# Design review: an antibody Fv against archaeal dCTP deaminase

The target is an archaeal dCTP deaminase, an enzyme of nucleotide metabolism. The site combines a helical patch of aliphatic and basic side chains with neighbouring strands and loops.

Target sequence: MRSEKDIKAEVDYPLGVPMAVLSDHEIVRYLIARGLKIAPFSEKNLTPNGYDMTIGEIEVPSRGLKVTEGEVIIRPGEWFLLSTLEEIRLPPELTGQIWLRTTYIRRGFMGSFGRIDAGFHGTLTLALANMSPKEQAVTIGDRIVQVVFETLSTLPEKVYAERSGNYQGQLGITREPIKKK

Starting Fv: VH: QVQLVESGGGVVRPGRSLRLSCAASGFTFKDYQMNWVRQAPGKGLEWVAYINDWASLKYYRDSVKGRFTISRDDSKNTLYLQMNSLRTEDTAVYYCAREGDPYPRYGGYQLELDVWGLGTTVTVSS VL: DIVMTQSPLSLSVTPGEPASISCRSSQSVQSPYGRSYLDWYLQKPGHSPQLLIYLASNRFSGVPDRFSGSGSGTEYTLKISRVEAEDVGVYYCMQADQLPITFGQGTKLEIK

Predicted complex (target, then binder):
Amino acid sequence: MRSEKDIKAEVDYPLGVPMAVLSDHEIVRYLIARGLKIAPFSEKNLTPNGYDMTIGEIEVPSRGLKVTEGEVIIRPGEWFLLSTLEEIRLPPELTGQIWLRTTYIRRGFMGSFGRIDAGFHGTLTLALANMSPKEQAVTIGDRIVQVVFETLSTLPEKVYAERSGNYQGQLGITREPIKKK
Amino acid sequence: QVQLVESGGGVVRPGRSLRLSCAASGFTFKDYQMNWVRQAPGKGLEWVAYINDWASLKYYRDSVKGRFTISRDDSKNTLYLQMNSLRTEDTAVYYCAREGDPYPRYGGYQLELDVWGLGTTVTVSS
Amino acid sequence: DIVMTQSPLSLSVTPGEPASISCRSSQSVQSPYGRSYLDWYLQKPGHSPQLLIYLASNRFSGVPDRFSGSGSGTEYTLKISRVEAEDVGVYYCMQADQLPITFGQGTKLEIK
């Protein structure tokens, strides 16, 4: 049975730093001084606790449609791919979560997105579907998702490029893993 | 070779304006964050202004806020500092400075000033 | 603003002897992950400043290995193991943790 000192020492043993969501000015501090990149960056896309990414490219695979400007009509039940306009680079202490904007949720769009791993750089490829019974326009340049940045409790031993790295450096809609060297 | 060359300095009376330019060469200027740093005669270094690579974030030391405007023209590889309502305490050598590599693997802080220009002298006197 | 305080403000050294310059910040410039956002610059007489050390201990490209940096939290040190005539100038520490960027007052290094 552990002594009270051993139990207290184990409870008092420091874990890593507190995990926290970055606020707007903390995101800006990271952009300026801590290795976060968002390019292009627009202050209007900054939210209290995240950054809204915009649509740079849309692809509708079932119709062979690729669009880089204007809008695309998405049919009821139709899934589509998009790439963000913004290239993002995460420093090793940050991970990102991707959340569909409420405007799109309330129109009946749905998507299931991955996490942005520490050390990732590239644009984001997202898959969505129009789950409404109506045709709907999706417009290049619209804000589509909010990225929420979280601090890791410790630096990772290996960053994205050193673990999976399948999409490291991706630009535009990327369907297949980038060949590893 | 990587080089920054400032110009536009001169002697002016208080209340007047000057525009400094910093011509960049030898690197991809549009990818780098840039700063102005000044040094009064016989004094230390003092940061003045910052601009990010997209010109969407700009920050100033408090004593120049509202009077100075930092800008960049990536098509001309040139950084600018518009200095309005000049005061005698603005007298200094003005340096433009480049922040470090925008894409380091793990060393990604961006405020290190790895390349400095030659400086241009601004004298504000009555 | 983070105040950076250097000591000594002036240093006179016999060639070949070591030199040491201290820099203290009014608050920690070290991240929770242990990175210290502290740079050292040298301004030789008649020249613009040049980067010597970044992230407290990393020598910038082309900087001789007689220069070394160390420290943590609020206290940092630049050392020159054997001072040479070309090392004459003013040394500045700078915090690179946040805006506004702030410099120490400078340390003038001279040869005896």
């Amino acid at each position: 049975m552990r002594s009270e000192k051993d139990i207290k020492a184990e409870v008092d043993y420091p874990l890593g730093v507190p995990m926290a969501v970055l606020s707007d000015h903390e995101i800006v501090r990271y952009l300026i001084a801590r290795g976060l990149k968002i390019a292009p960056f627009s202050e209007k896309n900054l939210t209290p606790n995240g950054y809204d990414m915009t649509i740079g490219e849309i692809e509708v695979p079932s119709r062979g449609l690729k669009v880089t400007e204007g809008e695309v009509i998405i049919r009821p039940g139709e899934w589509f791919l998009l790439s963000t306009l913004e290239e993002i680079r995460l420093p090793p202490e940050l991970t990102g979560q991707i959340w569909l904007r409420t405007t799109y949720i309330r129109r009946g769009f749905m998507g299931s997105f991955g996490r942005i791993d520490a050390g990732f750089h590239g644009t984001l490829t997202l898959a969505l579907a129009n789950m409404s019974p109506k045709e709907q326009a999706v417009t290049i340049g619209d804000r589509i998702v909010q990225v929420v940045f979280e601090t890791l409790s410790t630096l990772p031993e290996k960053v994205y490029a050193e673990r999976s790295g399948n999409y490291q450096g991706q630009l535009g809609i990327t369907r297949e893993p980038i060949k590893k060297k | 070779q990587v080089q920054l060359v400032e110009s536009g300095g001169g002697v002016v009376r208080p209340g007047r304006s000057l525009r400094l330019s910093c011509a960049a060469s030898g690197f991809t200027f549009k990818d780098y964050q840039m700063n102005w740093v000044r040094q009064a005669p016989g004094k230390g270094l003092e940061w003045v202004a910052y601009i990010n690579d997209w010109a969407s974030l700009k920050y100033y030391r408090d004593s120049v806020k509202g009077r100075f405007t930092i800008s960049r023209d990536d098509s001309k590889n040139t950084l600018y500092l518009q200095m309005n309502s000049l005061r005698t305490e603005d007298t200094a050598v003005y340096y433009c400075a480049r922040e470090g590599d925008p894409y380091p693997r793990y060393g990604g802080y961006q405020l290190e000033l790895d390349v400095w220009g030659l400086g241009t002298t601004v004298t504000v006197s009555s | 603003d983070i105040v950076m305080t250097q000591s000594p403000l002036s240093l006179s050294v016999t060639p070949g002897e070591p030199a040491s310059i201290s820099c203290r910040s009014s608050q920690s410039v070290q991240s929770p992950y242990g990175r210290s956002y502290l740079d050292w610059y040298l301004q030789k007489p008649g020249h613009s400043p040049q980067l010597l050390i970044y992230l407290a201990s990393n020598r910038f490209s082309g900087v001789p290995d007689r220069f070394s940096g160390s420290g943590s939290g609020t206290e940092y040190t630049l050392k020159i193991s054997r001072v040479e005539a070309e090392d004459v100038g003013v040394y500045y520490c700078m915090q690179a943790d946040q805006l506004p960027i702030t410099f120490g007052q400078g340390t003038k290094l001279e040869i005896k």

All structures and outcomes here are computed, so they are plausible estimates rather than measurements. Numbering is sequential along each chain. Binder residues are labelled heavy or light, and unlabelled residues belong to the target.

## 1. Heavy Leu57Asp and light Pro32Val/Tyr37Arg

In the starting design, heavy Leu57 rests against Phe41, light Pro32 against Val17 and light Tyr37 against Arg34. In this variant, the predicted bond with the target is far weaker than at the start, and no reliable pose emerges. An acid beside Phe41 and a positive charge beside Arg34 are both plausible causes, but their effects cannot be separated.

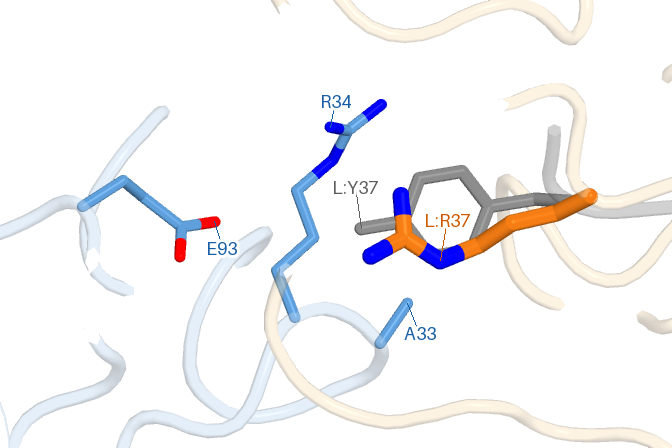
Light Tyr37Arg is shown with the old side chain in gray, the new one in orange, and target Ala33, Arg34 and Glu93 in blue. Only one of the repeated predictions is pictured each time, with dashes for its possible hydrogen bonds; the description keeps to bonds found in a majority of the models.

## 2. Heavy Ala55Gly/Tyr103Phe/Gln110Ile

Heavy Ala55 has no stable contact, heavy Tyr103 lies against Arg89, and heavy Gln110 grazes Ile32 and Ala33. For this candidate, the computed affinity holds steady, so the starting design stays. Heavy Phe103 still meets Arg89, suggesting that the ring suffices for that contact. Heavy Gly55 and heavy Ile110 remain peripheral, while heavy Ser56 loses its packing against Phe41.

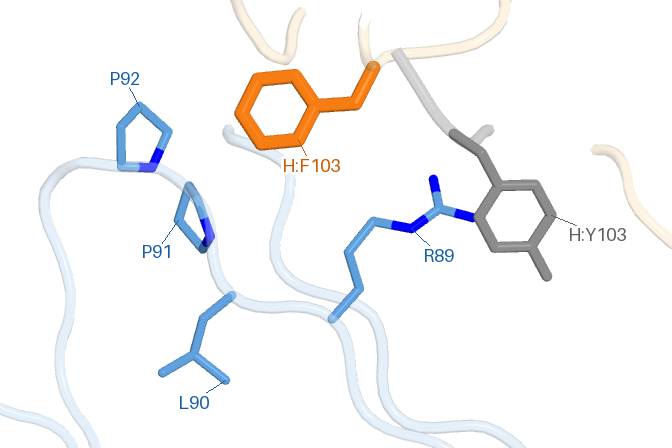
Heavy Tyr103Phe is shown near Arg89 and Pro91, with the old binder laid onto the new pose.

## 3. Heavy Asp53Thr/Ser56Ala/Tyr109Asp

Heavy Asp53 forms a salt bridge with Lys37, heavy Ser56 hydrogen-bonds to the Phe41 backbone, and heavy Tyr109 brushes Ala33. Against the target, this form is predicted to perform worse than the best design so far. The salt bridge and hydrogen bond disappear, heavy Tyr103 leaves Arg89, and heavy Asp109 makes only glancing contacts. The lost polar interactions probably contribute, though no substitution is tested alone.

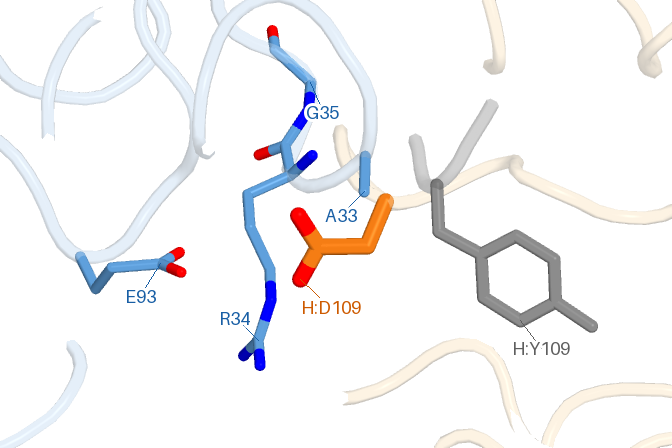
Heavy Tyr109Asp is shown with Ala33, Arg34, Gly35 and Glu93.

## 4. Heavy Gln110His

Consider heavy Gln110His, at a CDR-H3 position that only skims Ile32 and Ala33. It tends to leave modelled binding alone and is not kept. Histidine just reaches Ala33. Like isoleucine before it, it seems to engage the target too little to matter.

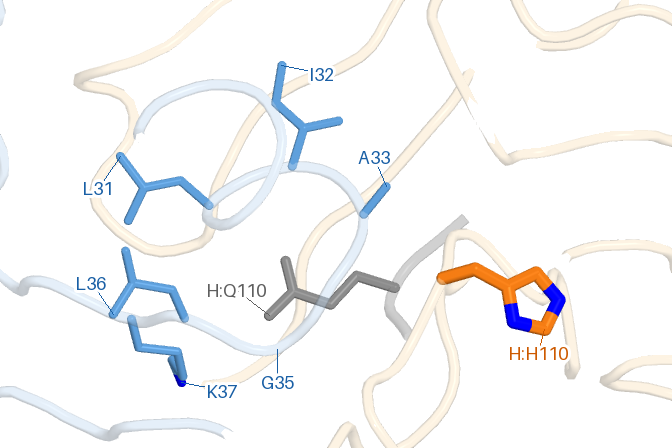
Heavy Gln110His is shown near Ile32, Ala33 and Gly35.

## 5. Heavy Tyr50Ala

Heavy Tyr50, in CDR-H2, presses against Ile32 on the target helix. In the alanine variant, the bond with the target is expected to be far weaker than in the best design so far. The complex has no dependable pose. A methyl group presumably cannot cover Ile32 as the aromatic ring does, and the ring may also support neighbouring binder residues.

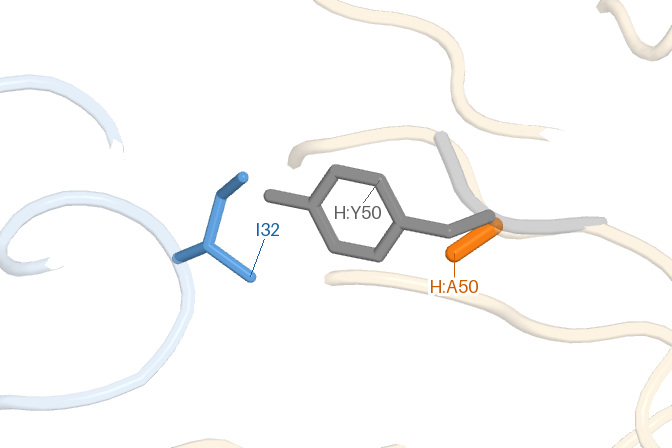
Heavy Tyr50Ala is shown beside Ile32, with the variant laid onto the earlier pose.

## 6. Heavy Leu57Val/Leu111Asp and light Arg35Trp

Heavy Leu57 contacts Phe41, heavy Leu111 covers Ile32 and Ala33, and light Arg35 lies at the edge of Pro92 and Glu93. For this variant, predicted affinity declines sharply, and the binder cannot be placed with confidence. Putting a carboxylate against a nonpolar patch is a likely cost, although the shorter valine or bulky tryptophan could also hurt.

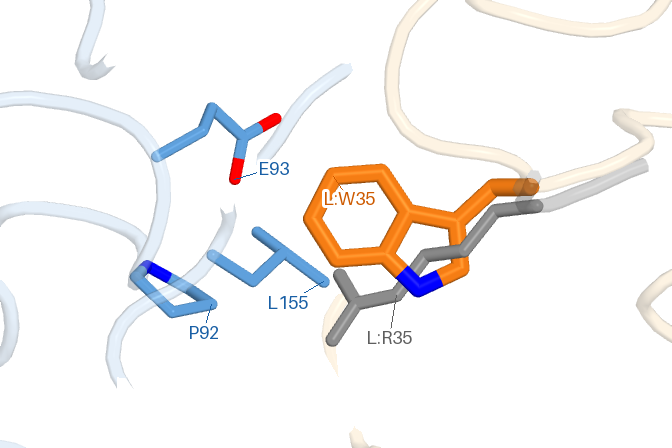
Light Arg35Trp is overlaid on the earlier pose, near Pro92, Glu93 and Leu155.

## 7. Heavy Tyr103Phe/Arg105Leu and light Asp97Arg

Heavy Tyr103 leans on Arg89, heavy Arg105 pairs with Glu162, and light Asp97 forms salt bridges with Arg29 and Arg34. This form is computed to perform far worse than the best design so far, with no trustworthy pose. The substitutions remove complementary charges and would set an arginine among target arginines. That seems a likelier cause than heavy Tyr103Phe, which candidate 2 tolerates.

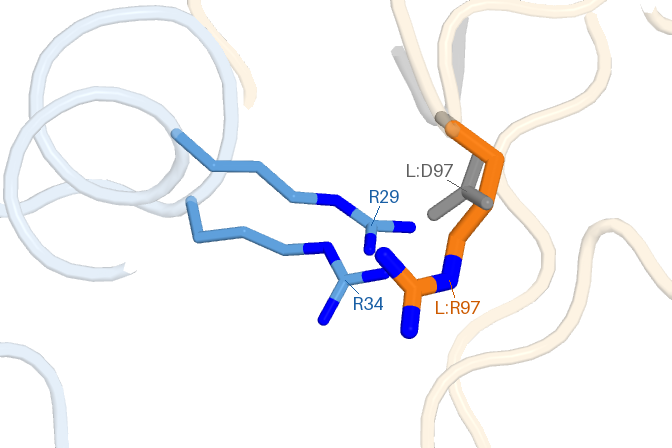
Light Asp97Arg is overlaid on the earlier pose, beside Arg29 and Arg34.

## 8. Light Ser31Asp

Consider light Ser31Asp, which replaces a CDR-L1 serine in faint contact with Arg34. It tends to improve predicted binding, and this candidate becomes the best design so far.

The aspartate sits near Glu93, a like-charge pairing that does not explain the gain. Elsewhere, light Asp97 adds a backbone hydrogen bond with Arg34, and heavy Gln110 settles against Gly35. The benefit may come from these adjustments or from longer-range attraction to Arg34.

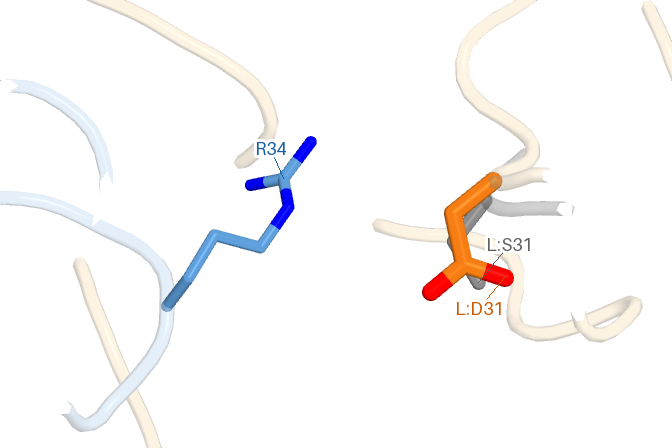
Light Ser31Asp is shown with Arg34.

## 9. Heavy Ser56Asp/Glu112Tyr and light Pro32Gly

Heavy Ser56 touches Phe41 and hydrogen-bonds to its backbone, heavy Glu112 has no lasting contact, and light Pro32 rests on Val17. In this variant, the modelled bond with the target is stronger than in the best design so far. All three substitutions are carried forward alongside light Ser31Asp.

Heavy Asp56 preserves the serine's interactions, heavy Tyr112 finds no steady partner, and light Gly32 only grazes Val17. Heavy Leu57 gains packing against Ile32, while heavy Tyr106 loses it against Pro92 and heavy Gln110 against Gly35. The loops may seat better around the helix, but the contacts single out no cause.

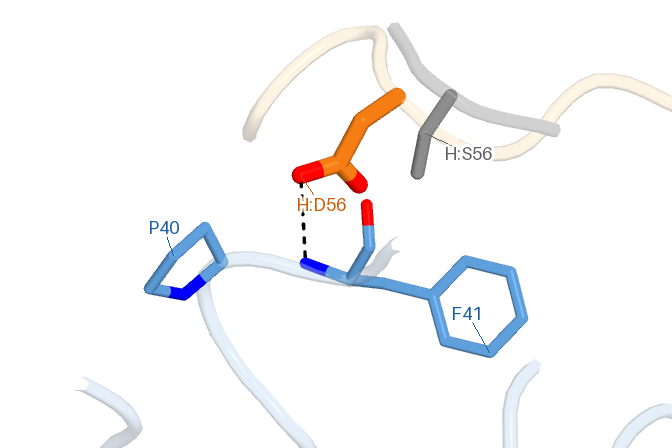
Heavy Ser56Asp is shown with Pro40 and Phe41.

## 10. Heavy Leu111Val

Heavy Leu111 now sits against Ala33. For the valine variant, computed affinity declines steeply. Valine still meets Ala33, so the contacts do not account for the drop. Its shorter, beta-branched side chain may fill the space less well or alter the shape of CDR-H3.

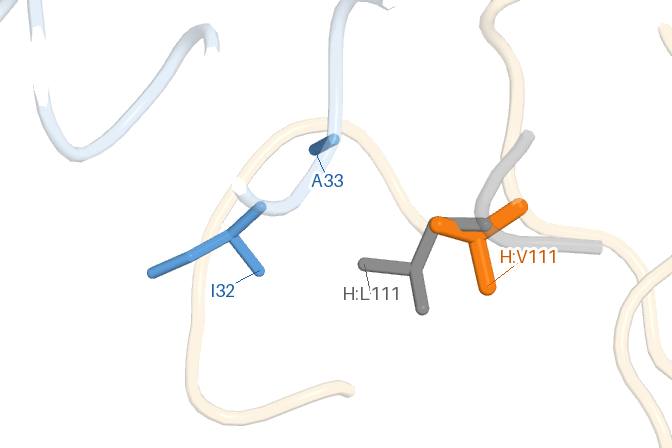
Heavy Leu111Val is shown with Ile32 and Ala33.

## 11. Light Gln98Glu

Light Gln98 lies along Arg29 and hydrogen-bonds to it. Against the target, the glutamate form is predicted to perform on a par with the best design so far, and glutamine stays. Glutamate makes a salt bridge with Arg29, which perhaps only repays the interactions it replaces and the cost of desolvating a charge.

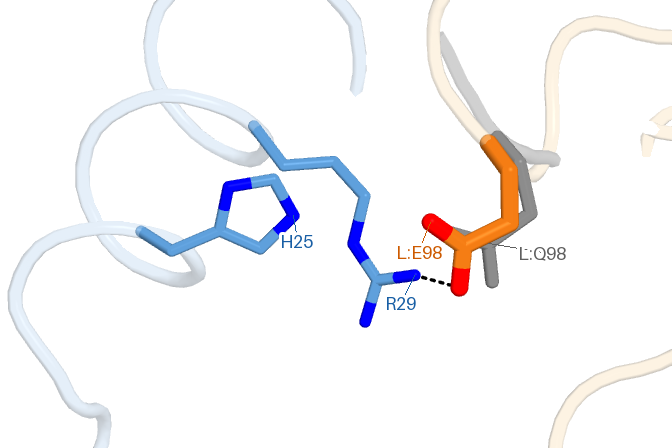
Light Gln98Glu is shown with His25 and Arg29.

## 12. Light Ser36Asn

Consider light Ser36Asn, at a CDR-L1 position without a regular target partner. It tends to leave computed binding unchanged and is not adopted. Asparagine also makes no stable contact, which probably explains the tolerance. Light Asp31 is no longer close to Glu93, with no evident benefit.

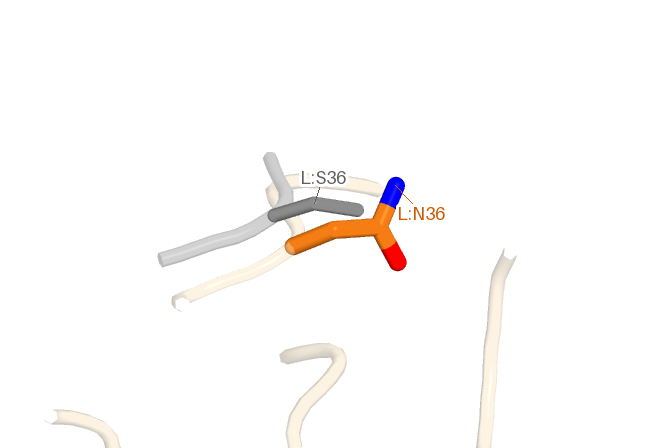
Light Ser36Asn is shown with no target residue near enough to draw.

## 13. Heavy Tyr109Phe/Leu111Val and light Gln98Glu

Heavy Tyr109 skims Ala33, heavy Leu111 sits against it, and light Gln98 hydrogen-bonds to Arg29. In this variant, the predicted bond with the target is far weaker than in the best design so far. Heavy Phe109 meets Gly35, heavy Val111 retains Ala33, and heavy Tyr59 picks up Val28, while light Glu98 scarcely reaches Arg29. Given candidate 10, the valine could be enough to explain the loss, though the other substitutions may contribute.

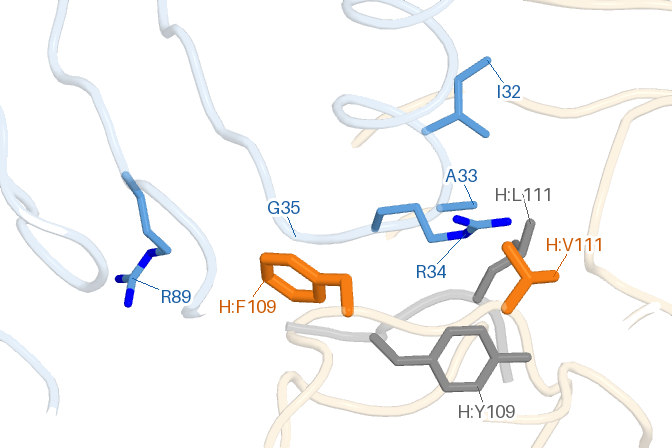
Heavy Tyr109Phe/Leu111Val is shown near Ile32, Ala33 and Gly35.

## 14. Heavy Tyr109Phe

This substitution removes only the hydroxyl of heavy Tyr109, a residue in marginal contact with Ala33. For this variant, expected affinity falls by a wide margin. Phenylalanine keeps the marginal contact, but light Asp97 loses its backbone hydrogen bond with Arg34. The hydroxyl may help organize the binder's loops, since no direct target interaction explains its importance.

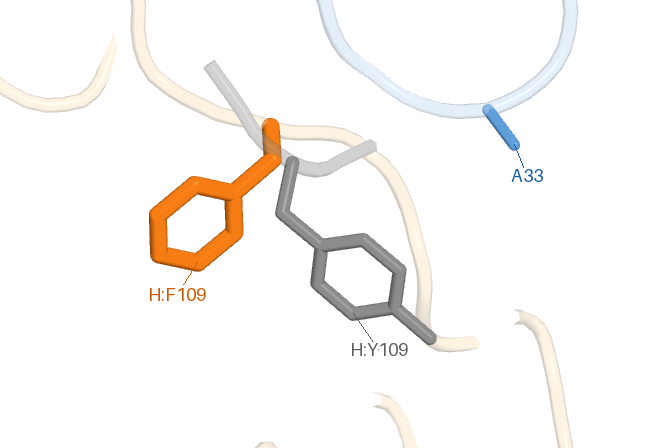
Heavy Tyr109Phe is shown beside Ala33.

## 15. Heavy Tyr103Phe/Tyr109Phe and light Ala96Phe

Heavy Tyr103 rests on Arg89, heavy Tyr109 brushes Ala33, and light Ala96 lightly touches Ala33 and Arg34. Against the target, this form is modelled as performing worse than the best design so far.

Heavy Phe109 now lies against Arg34, Gly35, Pro91 and Pro92, while light Phe96 only grazes Ala33. Contacts return between heavy Tyr59 and Val28, heavy Arg105 and Glu162, and heavy Tyr106 and Pro92. However, heavy Phe103 leaves Arg89 and heavy Leu57 leaves Ile32. The rearrangement may partly offset the missing hydroxyl at heavy position 109.

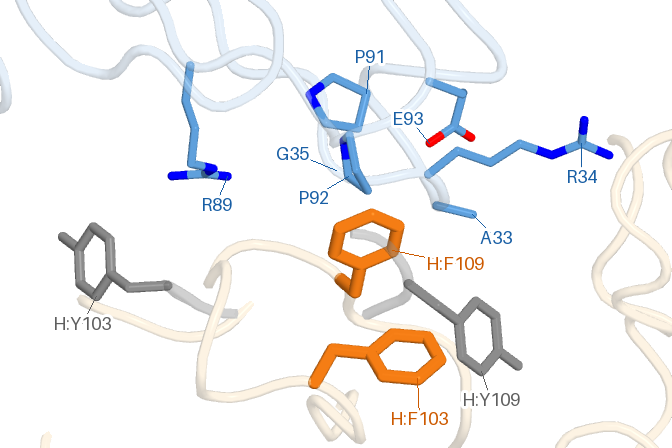
Heavy Tyr103Phe/Tyr109Phe is shown near Arg34, Gly35, Arg89, Pro91 and Pro92.

## The resulting design

The overall best is candidate 9, carrying heavy Ser56Asp/Glu112Tyr and light Ser31Asp/Pro32Gly. It is predicted to bind far better than the starting Fv, with moderate confidence in the interface.

Final Fv: VH: QVQLVESGGGVVRPGRSLRLSCAASGFTFKDYQMNWVRQAPGKGLEWVAYINDWADLKYYRDSVKGRFTISRDDSKNTLYLQMNSLRTEDTAVYYCAREGDPYPRYGGYQLYLDVWGLGTTVTVSS VL: DIVMTQSPLSLSVTPGEPASISCRSSQSVQDGYGRSYLDWYLQKPGHSPQLLIYLASNRFSGVPDRFSGSGSGTEYTLKISRVEAEDVGVYYCMQADQLPITFGQGTKLEIK

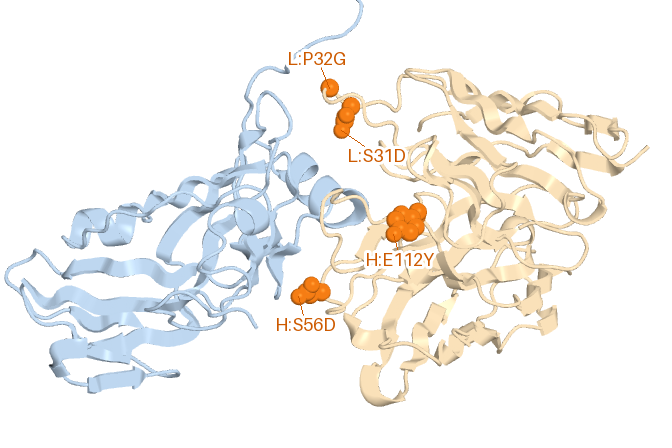
The final complex is shown with the target in pale blue, the binder in pale orange, and side chains that differ from the start as orange spheres.

## What this target wants

The predictions favor large hydrophobic side chains around Ile32 and Ala33. The clearest cases are tyrosine at heavy 50 and leucine at heavy 111, accompanied by heavy Leu57, heavy Tyr59 and light Leu99. They also favor tyrosine at heavy 109, despite its slight target contact.

Around this core, the predictions favor complementary polar groups: heavy Asp53 at Lys37, light Asp97 at Arg34, and glutamine or glutamate at light 98 facing Arg29. Light Asp31 is the only individually isolated gain, so heavy Asp56, heavy Tyr112 and light Gly32 are best kept as a set. Heavy Trp54, heavy Tyr106 and light Tyr33 supply further aromatic packing, and heavy Gly108 bonds to the Gly35 backbone, though these positions are untested.

The modelled outcomes argue against shrinking the core side chains or removing the heavy Tyr109 hydroxyl. Combined substitutions also suggest avoiding acids at heavy 57 and 111, and positive charges facing Arg29 or Arg34.